# Side-chain changes in a minibinder against GemA

The target was the GemA protein from Hyphomicrobiales.

Target sequence: MTPKQIALIKVAKRQLGLTDDQYRALLLWAGGVESAKDLDAAGFERVMGYLTRLGFKSDWSKRTFGNRPGMASPKQVDLIRDLWRDYSGADDDAALGRWLERSYGVSSLRFLDAPAAQKAITGLRAMTRRKVARTA

Starting binder sequence: SEEERERERKRQLEEHRKGFYEELEKTDFSEEDKKKIRDLHLFLEKLLDTAMKQGMTIKEFLDELEEMKKEEPDKELAEKFVKVMRAA

Modelled complex:
């Protein structure tokens, strides 16, 4: 761990308002360590991923894509696809991509961050619910 | 309404928290593991609360948690924690 990486984690802890107990629990869960200085590279990425899911924004998270911390999880991606199929009646990734670009400014699911993915899930459920109510 | 959704979210979270502690006490895990699991809950409940505010159900979060535990460094502890979370 570099001093810059440790400082970034401390900024995130402060910005998100994590208690010392919550912070230590994060290090235990994601890093298996008691102190941020002891994180390995994979542990640092997992810690930053959880902090990003809680709303922390930084230049580090902007440079990370795909299976990187803070992006939509594979389960969220699969759920969005399932909800789109249920809503639209088709398994059409291109149409989903156009909808995501209009709604969230991203060209595909792999670029959707976790907060936006959860908003997309909520939105698709509401759209399906309104569609079902209209036909019932 | 948004107010009804907030009340329901808080109610569900509170019920799950209560169930978590009840299920943990039923386990035959060591007192050391039980302490660690209580500590983990302090953080993971914040993650659950955040997910629920963004529209995820508890079931959906728990399904995601099953995948997340595979990436964690202490797999035995993560398995125990997720087992209690799902039983709650």
């Amino acid at each position: 761990m570099t001093p810059k990486q440790i400082a970034l984690i401390k900024v995130a802890k402060r910005q998100l308002g994590l208690t010392d107990d919550q912070y230590r629990a994060l290090l235990l869960w994601a890093g298996g360590v008691e102190s941020a200085k002891d994180l390995d590279a994979a542990g640092f990425e997992r810690v930053m991923g959880y902090l990003t899911r809680l709303g922390f924004k930084s230049d580090w998270s902007k440079r990370t894509f795909g299976n990187r911390p803070g992006m939509a999880s594979p389960k969220q991606v699969d759920l969005i696809r399932d909800l789109w199929r249920d809503y639209s009646g088709a398994d059409d990734d291109a149409a989903l991509g156009r909808w995501l670009e209009r709604s969230y400014g991203v060209s595909s699911l792999r670029f959707l961050d976790a907060p936006a993915a959860q908003k997309a899930i909520t939105g698709l459920r509401a759209m399906t619910r309104r569609k079902v109510a209209r036909t019932a | 309404s948004e107010e009804e959704r907030e009340r329901e979210r808080k109610r569900q979270l509170e019920e799950h928290r209560k169930g978590f502690y009840e299920e943990l006490e039923k386990t035959d895990f060591s007192e050391e593991d039980k302490k660690k699991i209580r500590d983990l809950h302090l953080f993971l409940e914040k993650l659950l609360d955040t997910a629920m505010k963004q529209g995820m159900t508890i079931k959906e979060f728990l399904d995601e948690l099953e995948e997340m535990k595979k990436e964690e460094p202490d797999k035995e502890l993560a398995e125990k924690f997720v087992k209690v979370m799902r039983a709650a």

All structures and effects described here came from computational prediction, and no binding was measured.

## Binder position 51 and the first helix

The first variant put glycine in place of Ala51, a residue in the binder's second helix that only grazed target Gln118. It scored level with the starting design, which remained the parent, meaning the best design so far. Gly51 made no lasting target contact, so the alanine methyl group had probably contributed little.

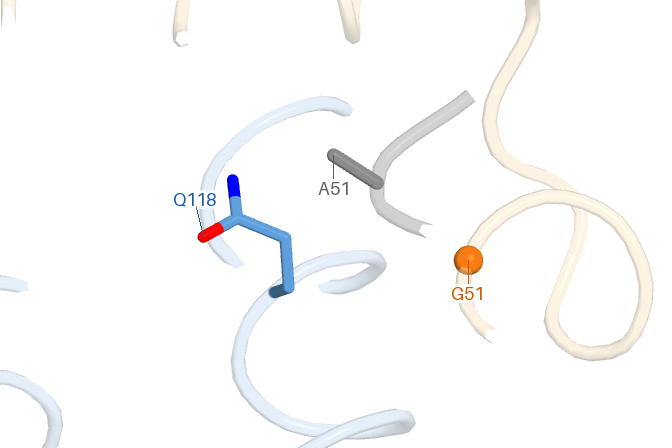
Glycine in place of Ala51 near target Gln118, with the old side chain gray, the new residue orange and the target blue. The close-ups each come from a single predicted structure, whose polar contacts are dashed; a bond that most other predictions lack is treated as absent in the text.

Serine in place of Ala51 altered the same marginal contact with target Gln118. This variant ranked better and became the parent. Ser51 formed a hydrogen bond to target Arg53, a likely source of the gain, since neither alanine nor glycine has a hydroxyl to offer the arginine.

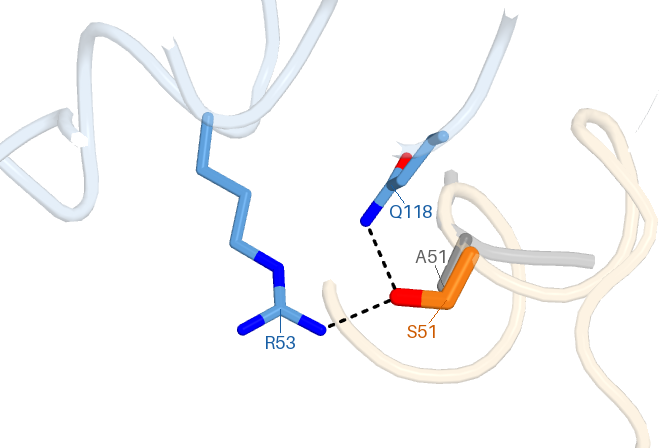
Serine in place of Ala51, with target Arg53 and Gln118.

Lysine in place of Glu6 reversed a charge in the first helix, at a site with no steady target contact. The predicted effect was neutral, and the mutation was not kept. The binder shifted its pose and its Lys36 came against target Leu28, but Lys6 found no partner, which may be why its charge mattered little.

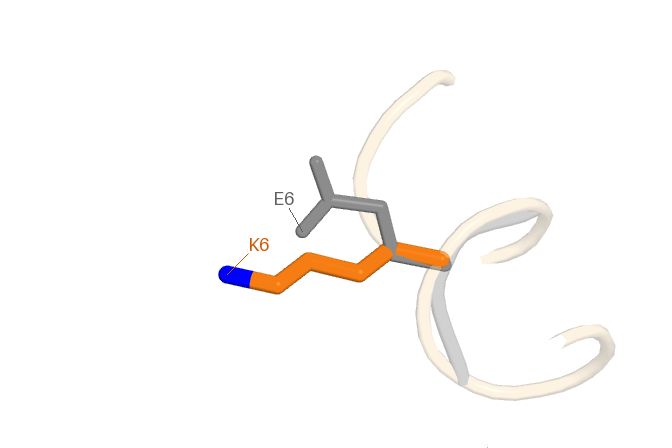
Lysine in place of Glu6, with no target residue near enough to show.

## The surface around target Trp29, Tyr50 and Leu54

The next variant had valine in place of Leu44 and tyrosine in place of Leu47, both in the second helix. Leu44 had rested on target Trp29, and Leu47 on target Tyr50, Arg53 and Leu54. The pair scored far below the parent. Tyr47 kept the same neighbors, but Val44 no longer reached Trp29. The hydrogen bond from Ser51 to target Arg53 vanished, as did binder Leu77's contact with target Leu28. Valine may have been too short or tyrosine too bulky, but neither was tested alone.

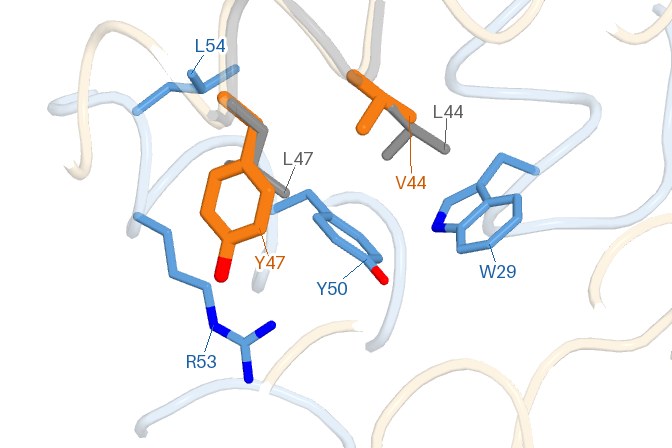
Valine in place of Leu44 and tyrosine in place of Leu47, with target Trp29, Tyr50, Arg53 and Leu54.

In the same helix, phenylalanine in place of Leu42 came with tryptophan in place of Phe43. Leu42 had touched target Asp21 and shared a backbone hydrogen bond with target Gln22, while Phe43 had nestled among target Gln22, Ala25, Leu26, Tyr50 and Leu54. The predicted effect was strongly negative. The binder could no longer be placed reliably. Tryptophan may have overfilled an enclosed site, although the larger residue at 42 could also have been responsible.

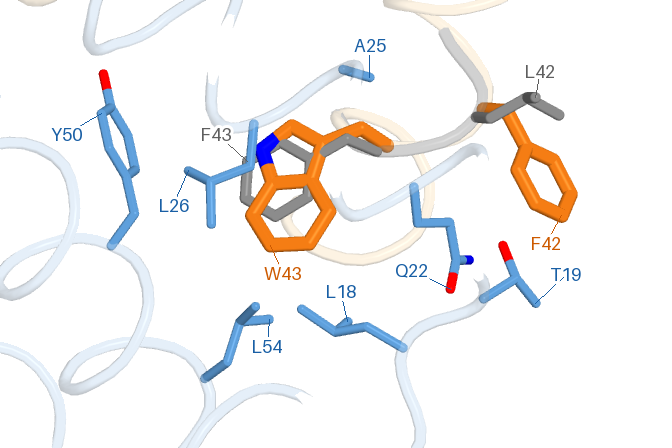
Phenylalanine in place of Leu42 and tryptophan in place of Phe43, near target Gln22, Ala25, Leu26, Tyr50 and Leu54.

Aspartate in place of Phe61 changed a third-helix residue that just brushed target Arg53. It ranked far worse, and no dependable binding arrangement emerged. So faint a contact hardly explained the loss. More likely, the phenylalanine supported the binder's own hydrophobic core, where burying a charge is costly.

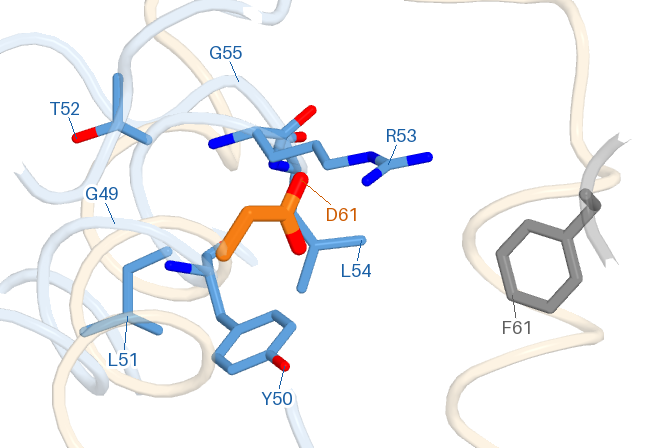
Aspartate in place of Phe61, near target Tyr50, Arg53 and Leu54.

## Contacts near target Arg53 and Tyr50

Glutamine in place of Glu64 removed the charge from a third-helix residue that had formed a salt bridge with target Arg53. It was predicted to be tolerated, with no gain, so the parent stayed. Gln64 hydrogen-bonded to the same arginine, and binder Met68 picked up target Pro69. A neutral acceptor apparently served about as well as a charged one.

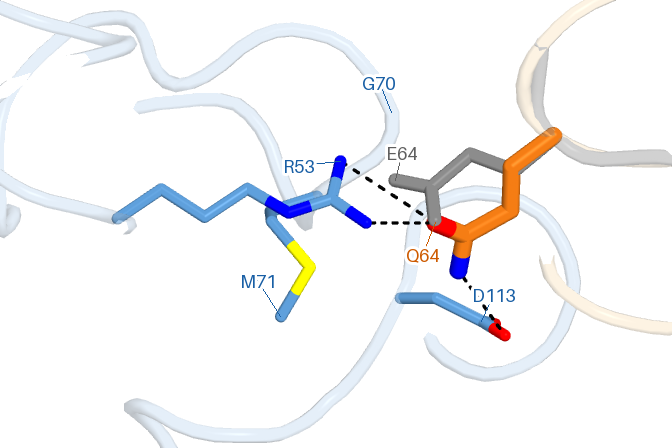
Glutamine in place of Glu64, with target Arg53, Gly70, Met71 and Asp113.

Asparagine in place of Lys46 was combined with aspartate in place of Glu72. Lys46, in the second helix, had lain against target Leu18. Glu72, in the loop after the third helix, had touched target Trp29 and hydrogen-bonded to target Tyr50. This variant was far inferior by the score, and its position on the target was uncertain. Both mutations shortened a side chain, so lost reach at either site was a plausible cause.

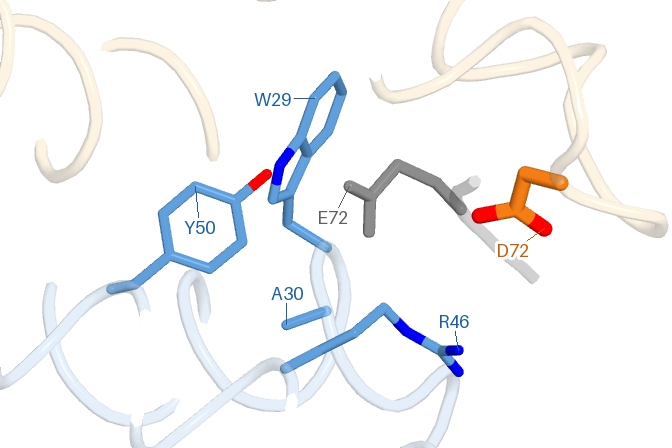
Aspartate in place of Glu72, with target Trp29, Ala30, Arg46 and Tyr50.

Lysine in place of Leu47 revisited the residue lying against target Tyr50, Arg53 and Leu54. It was predicted to be severely damaging and gave no trustworthy complex. A positive charge probably suited neither the hydrophobic patch nor the nearby arginine. Together with the earlier tyrosine variant, this suggested a preference for a medium-sized nonpolar side chain.

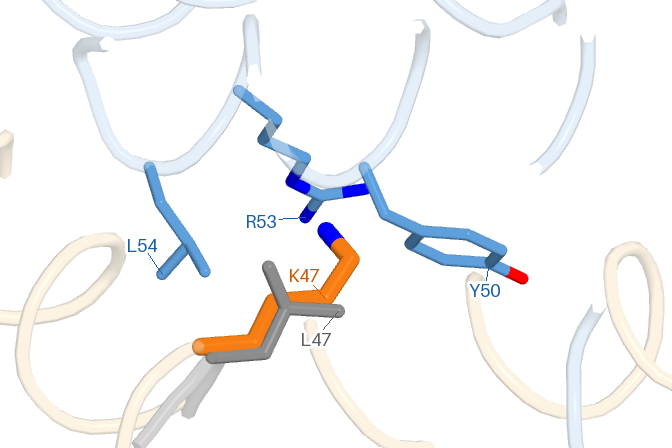
Lysine in place of Leu47, with target Tyr50, Arg53 and Leu54.

## The binder's second helix and the loops

Proline in place of Gly55 altered the loop after the second helix, where glycine had held no regular target contact. The variant scored far below the parent and had no well-defined placement. Contacts did not account for this, but proline's ring restricts the backbone and may have distorted the turn between helices.

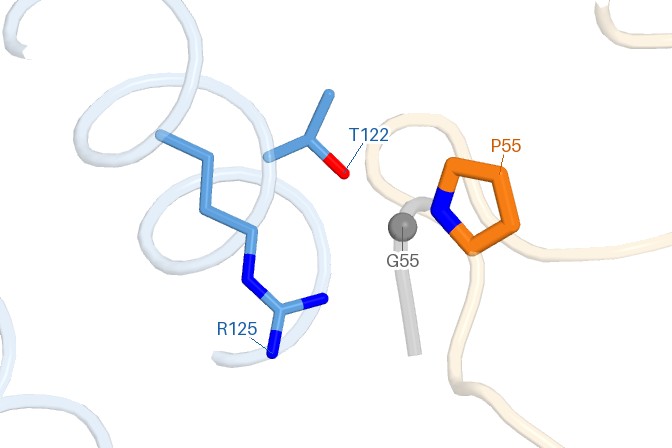
Proline in place of Gly55, with target Thr122 and Arg125.

Glutamine in place of Asp39 changed a second-helix residue that scarcely reached target Ala25. The predicted effect was positive, and this variant became the parent, carrying Ser51 with it. Gln39 settled against Ala25, although binder Leu42 lost its backbone hydrogen bond with target Gln22 and binder Pro73 left target Gly32. The longer side chain probably packed better, and removing a negative charge near target Asp21 may also have helped.

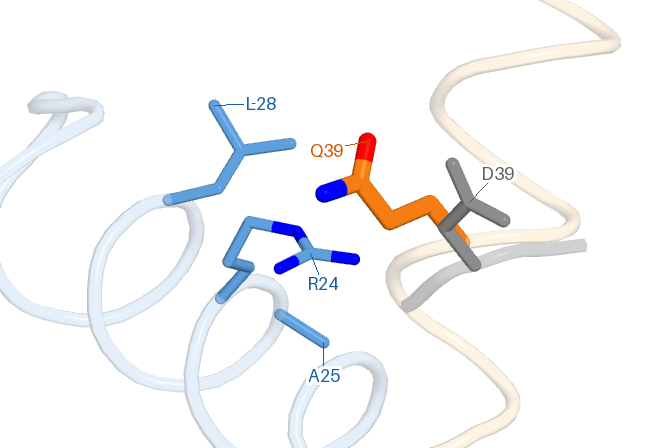
Glutamine in place of Asp39, with target Arg24, Ala25 and Leu28.

Next came tryptophan in place of Glu72, the loop residue that now touched target Trp29 and Tyr50 and hydrogen-bonded to the latter. It ranked far worse. Trp72 kept the Trp29 contact and the hydrogen bond, and binder Glu71 gained target Arg46. However, binder Leu40, Phe43 and Leu65 lost target Leu28, Ala25 and Trp29, respectively. Making room for the large ring seemed to loosen the packing elsewhere.

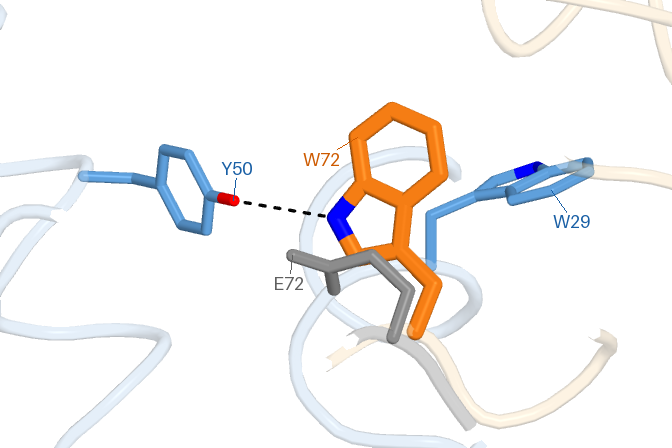
Tryptophan in place of Glu72, with target Trp29 and Tyr50.

## Along the target from Asp21 to Gly32

Phenylalanine in place of Lys36 changed a second-helix residue that leaned on target Leu28. This variant scored below the parent. Phe36 still touched Leu28 and binder Pro73 regained target Gly32, but binder Glu72 stopped packing against target Tyr50. The ring found no additional partner and may have nudged the binder into a poorer fit.

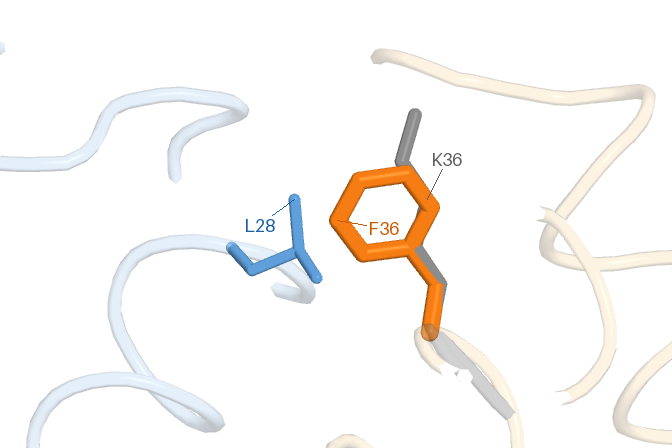
Phenylalanine in place of Lys36, with target Leu28.

Lysine in place of Phe43 exchanged the ring that sat among target Ala25, Leu26, Tyr50 and Leu54. The mutation was predicted to be highly damaging, leaving no credible docked arrangement. Lysine probably could not fill the space of a flat ring, and it brought a charge into largely nonpolar surroundings.

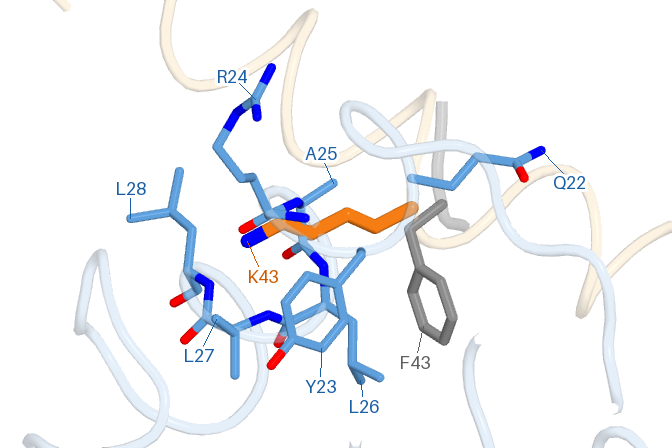
Lysine in place of Phe43, near target Gln22, Ala25 and Leu26.

Tyrosine in place of Leu42 was paired with tryptophan in place of Pro73. Leu42 had touched target Asp21, and the loop residue Pro73 had lain over target Ala30 and Gly31. By the score, the pair was far inferior to the parent. Tyr42 added target Gln22, while Trp73 touched target Leu28, Gly31 and Gly32 and hydrogen-bonded to the Leu28 backbone. Binder Glu72 again lost its packing against target Tyr50. That loss, or the removal of proline's rigidity, may have outweighed the new contacts, though neither mutation could be singled out.

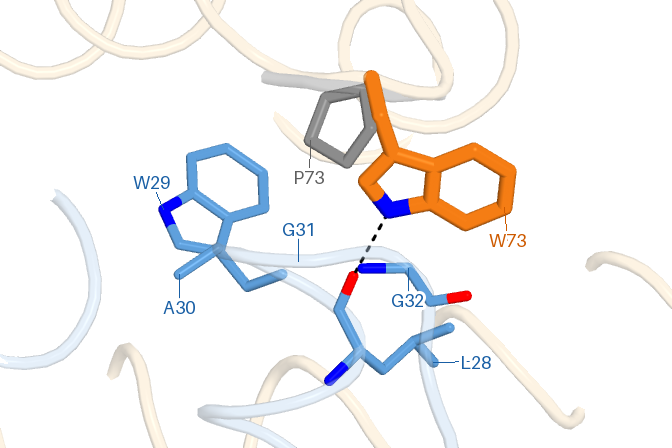
Tryptophan in place of Pro73, with target Leu28 through Gly32.

Leucine in place of Gln39 came together with glutamine in place of Glu72. Gln39 had rested on target Ala25, and Glu72 on target Trp29 and Tyr50, with a hydrogen bond to the tyrosine. The variant was superior by the score, and both mutations passed into the new parent. Leu39 spanned target Asp21, Arg24 and Ala25. Gln72 retained the Trp29 contact and the hydrogen bond, though not the packing against Tyr50. Broader coverage by leucine was a plausible benefit, but the neutral glutamine may have contributed too.

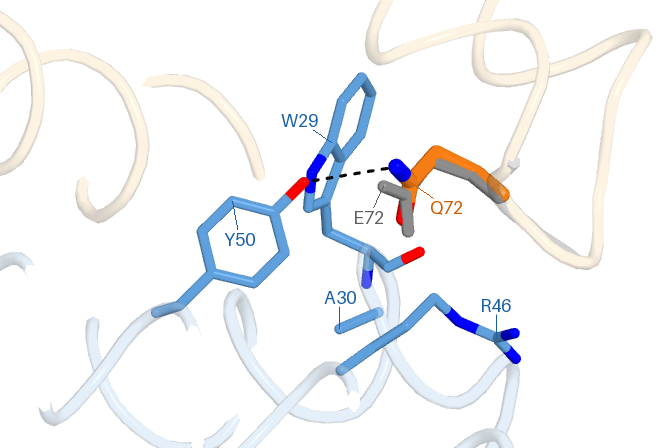
Glutamine in place of Glu72, with target Trp29, Ala30, Arg46 and Tyr50.

## The turn at binder Gly55 and its flanking helices

Serine in place of Gly55 changed the loop residue that, in this parent, skimmed target Thr122. It ranked about the same and was not adopted. Ser55 had no persistent target contact. The turn apparently accepted a small side chain, consistent with backbone restriction having been the trouble with proline.

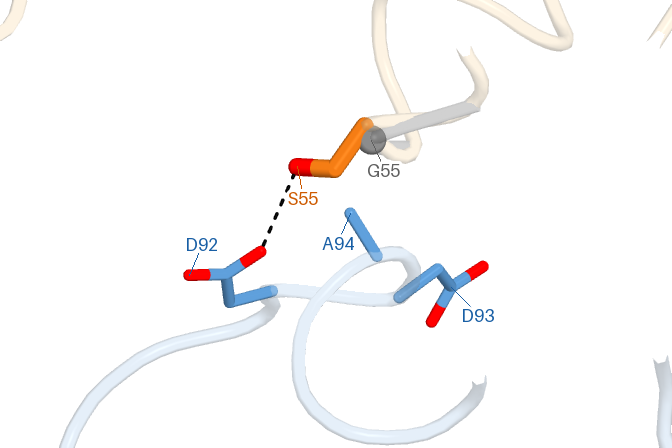
Serine in place of Gly55, with target Asp92, Asp93 and Ala94.

Glutamine in place of Glu64 was then tried in this parent, where the glutamate still formed a salt bridge with target Arg53. The predicted effect was again neutral, so Glu64 stayed. A hydrogen bond took over from the salt bridge, reinforcing the impression that the charge was optional.

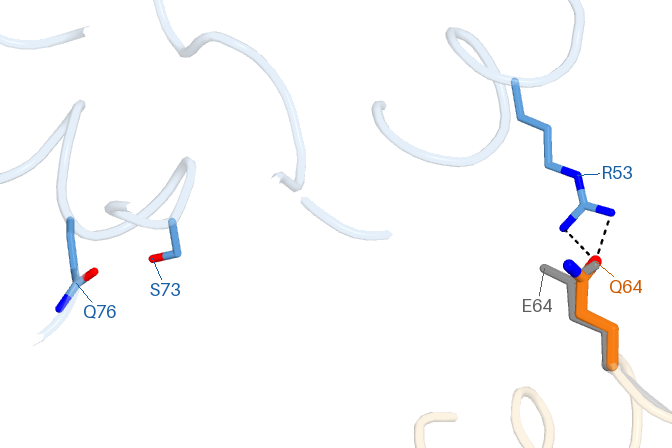
Glutamine in place of Glu64, with target Arg53, Ser73 and Gln76.

Arginine in place of Leu40 was combined with tryptophan in place of Glu71. Leu40, in the second helix, had covered target Leu28 and Trp29, while Glu71, in the third, had lightly touched target Arg46. This variant ranked worse. Arg40 kept only Leu28, and Trp71 still just grazed Arg46. The pose moved, with binder Lys36 and Leu77 losing target Leu28 and binder Phe43 losing target Gln22. A charge in the hydrophobic cluster was a likely cause, though the tryptophan could not be excluded.

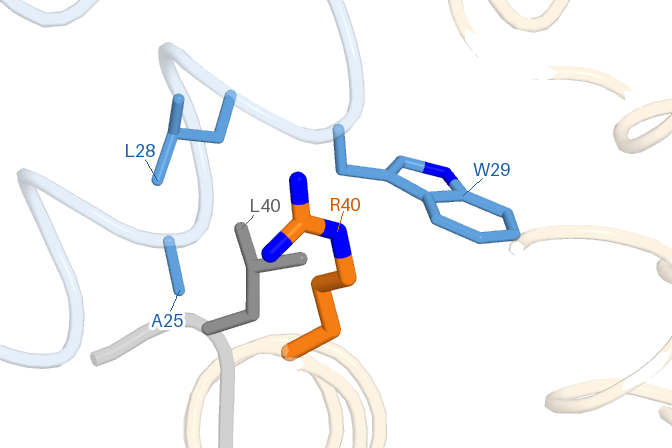
Arginine in place of Leu40, with target Ala25, Leu28 and Trp29.

## The whole interface

The best design carried leucine in place of Asp39, serine in place of Ala51 and glutamine in place of Glu72. It ranked far better than the starting design, and its interface was predicted with confidence.

Final binder sequence: SEEERERERKRQLEEHRKGFYEELEKTDFSEEDKKKIRLLHLFLEKLLDTSMKQGMTIKEFLDELEEMKKEQPDKELAEKFVKVMRAA

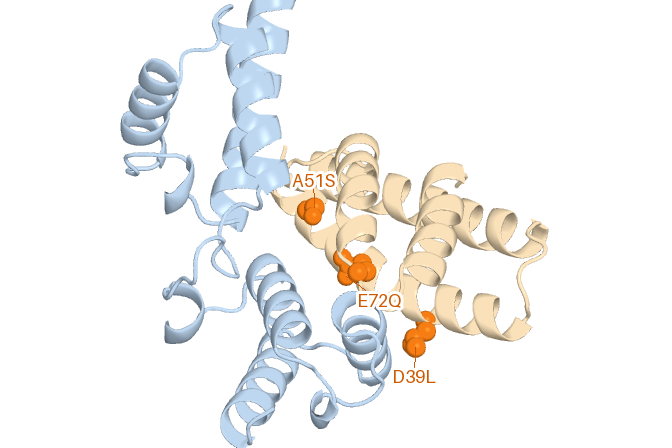
The final complex, with the target pale blue, the binder pale orange and the side chains that differ from the start as orange spheres.

The predictions favored a hydrophobic face on the binder's second helix. Phe43 and Leu47 covered the patch around target Tyr50 and Leu54, while Leu40 and Leu44 met target Trp29, supported by binder Leu65, Ala78 and Phe81. At binder position 39, a longer uncharged side chain was preferred over aspartate.

Around that face, they favored polar groups of suitable reach: serine at 51 and glutamate or glutamine at 64 for target Arg53, and glutamine or glutamate at 72 for target Tyr50.

The changes they argued against most directly were lysine at binder position 43 or 47, aspartate at 61, proline at 55, phenylalanine at 36 and tryptophan at 72. Shorter side chains at 44, 46 and 72 and arginine at 40 were also suspect, though tested only alongside other mutations. Every variant that introduced a new or larger aromatic ring ranked worse, even when the ring added contacts.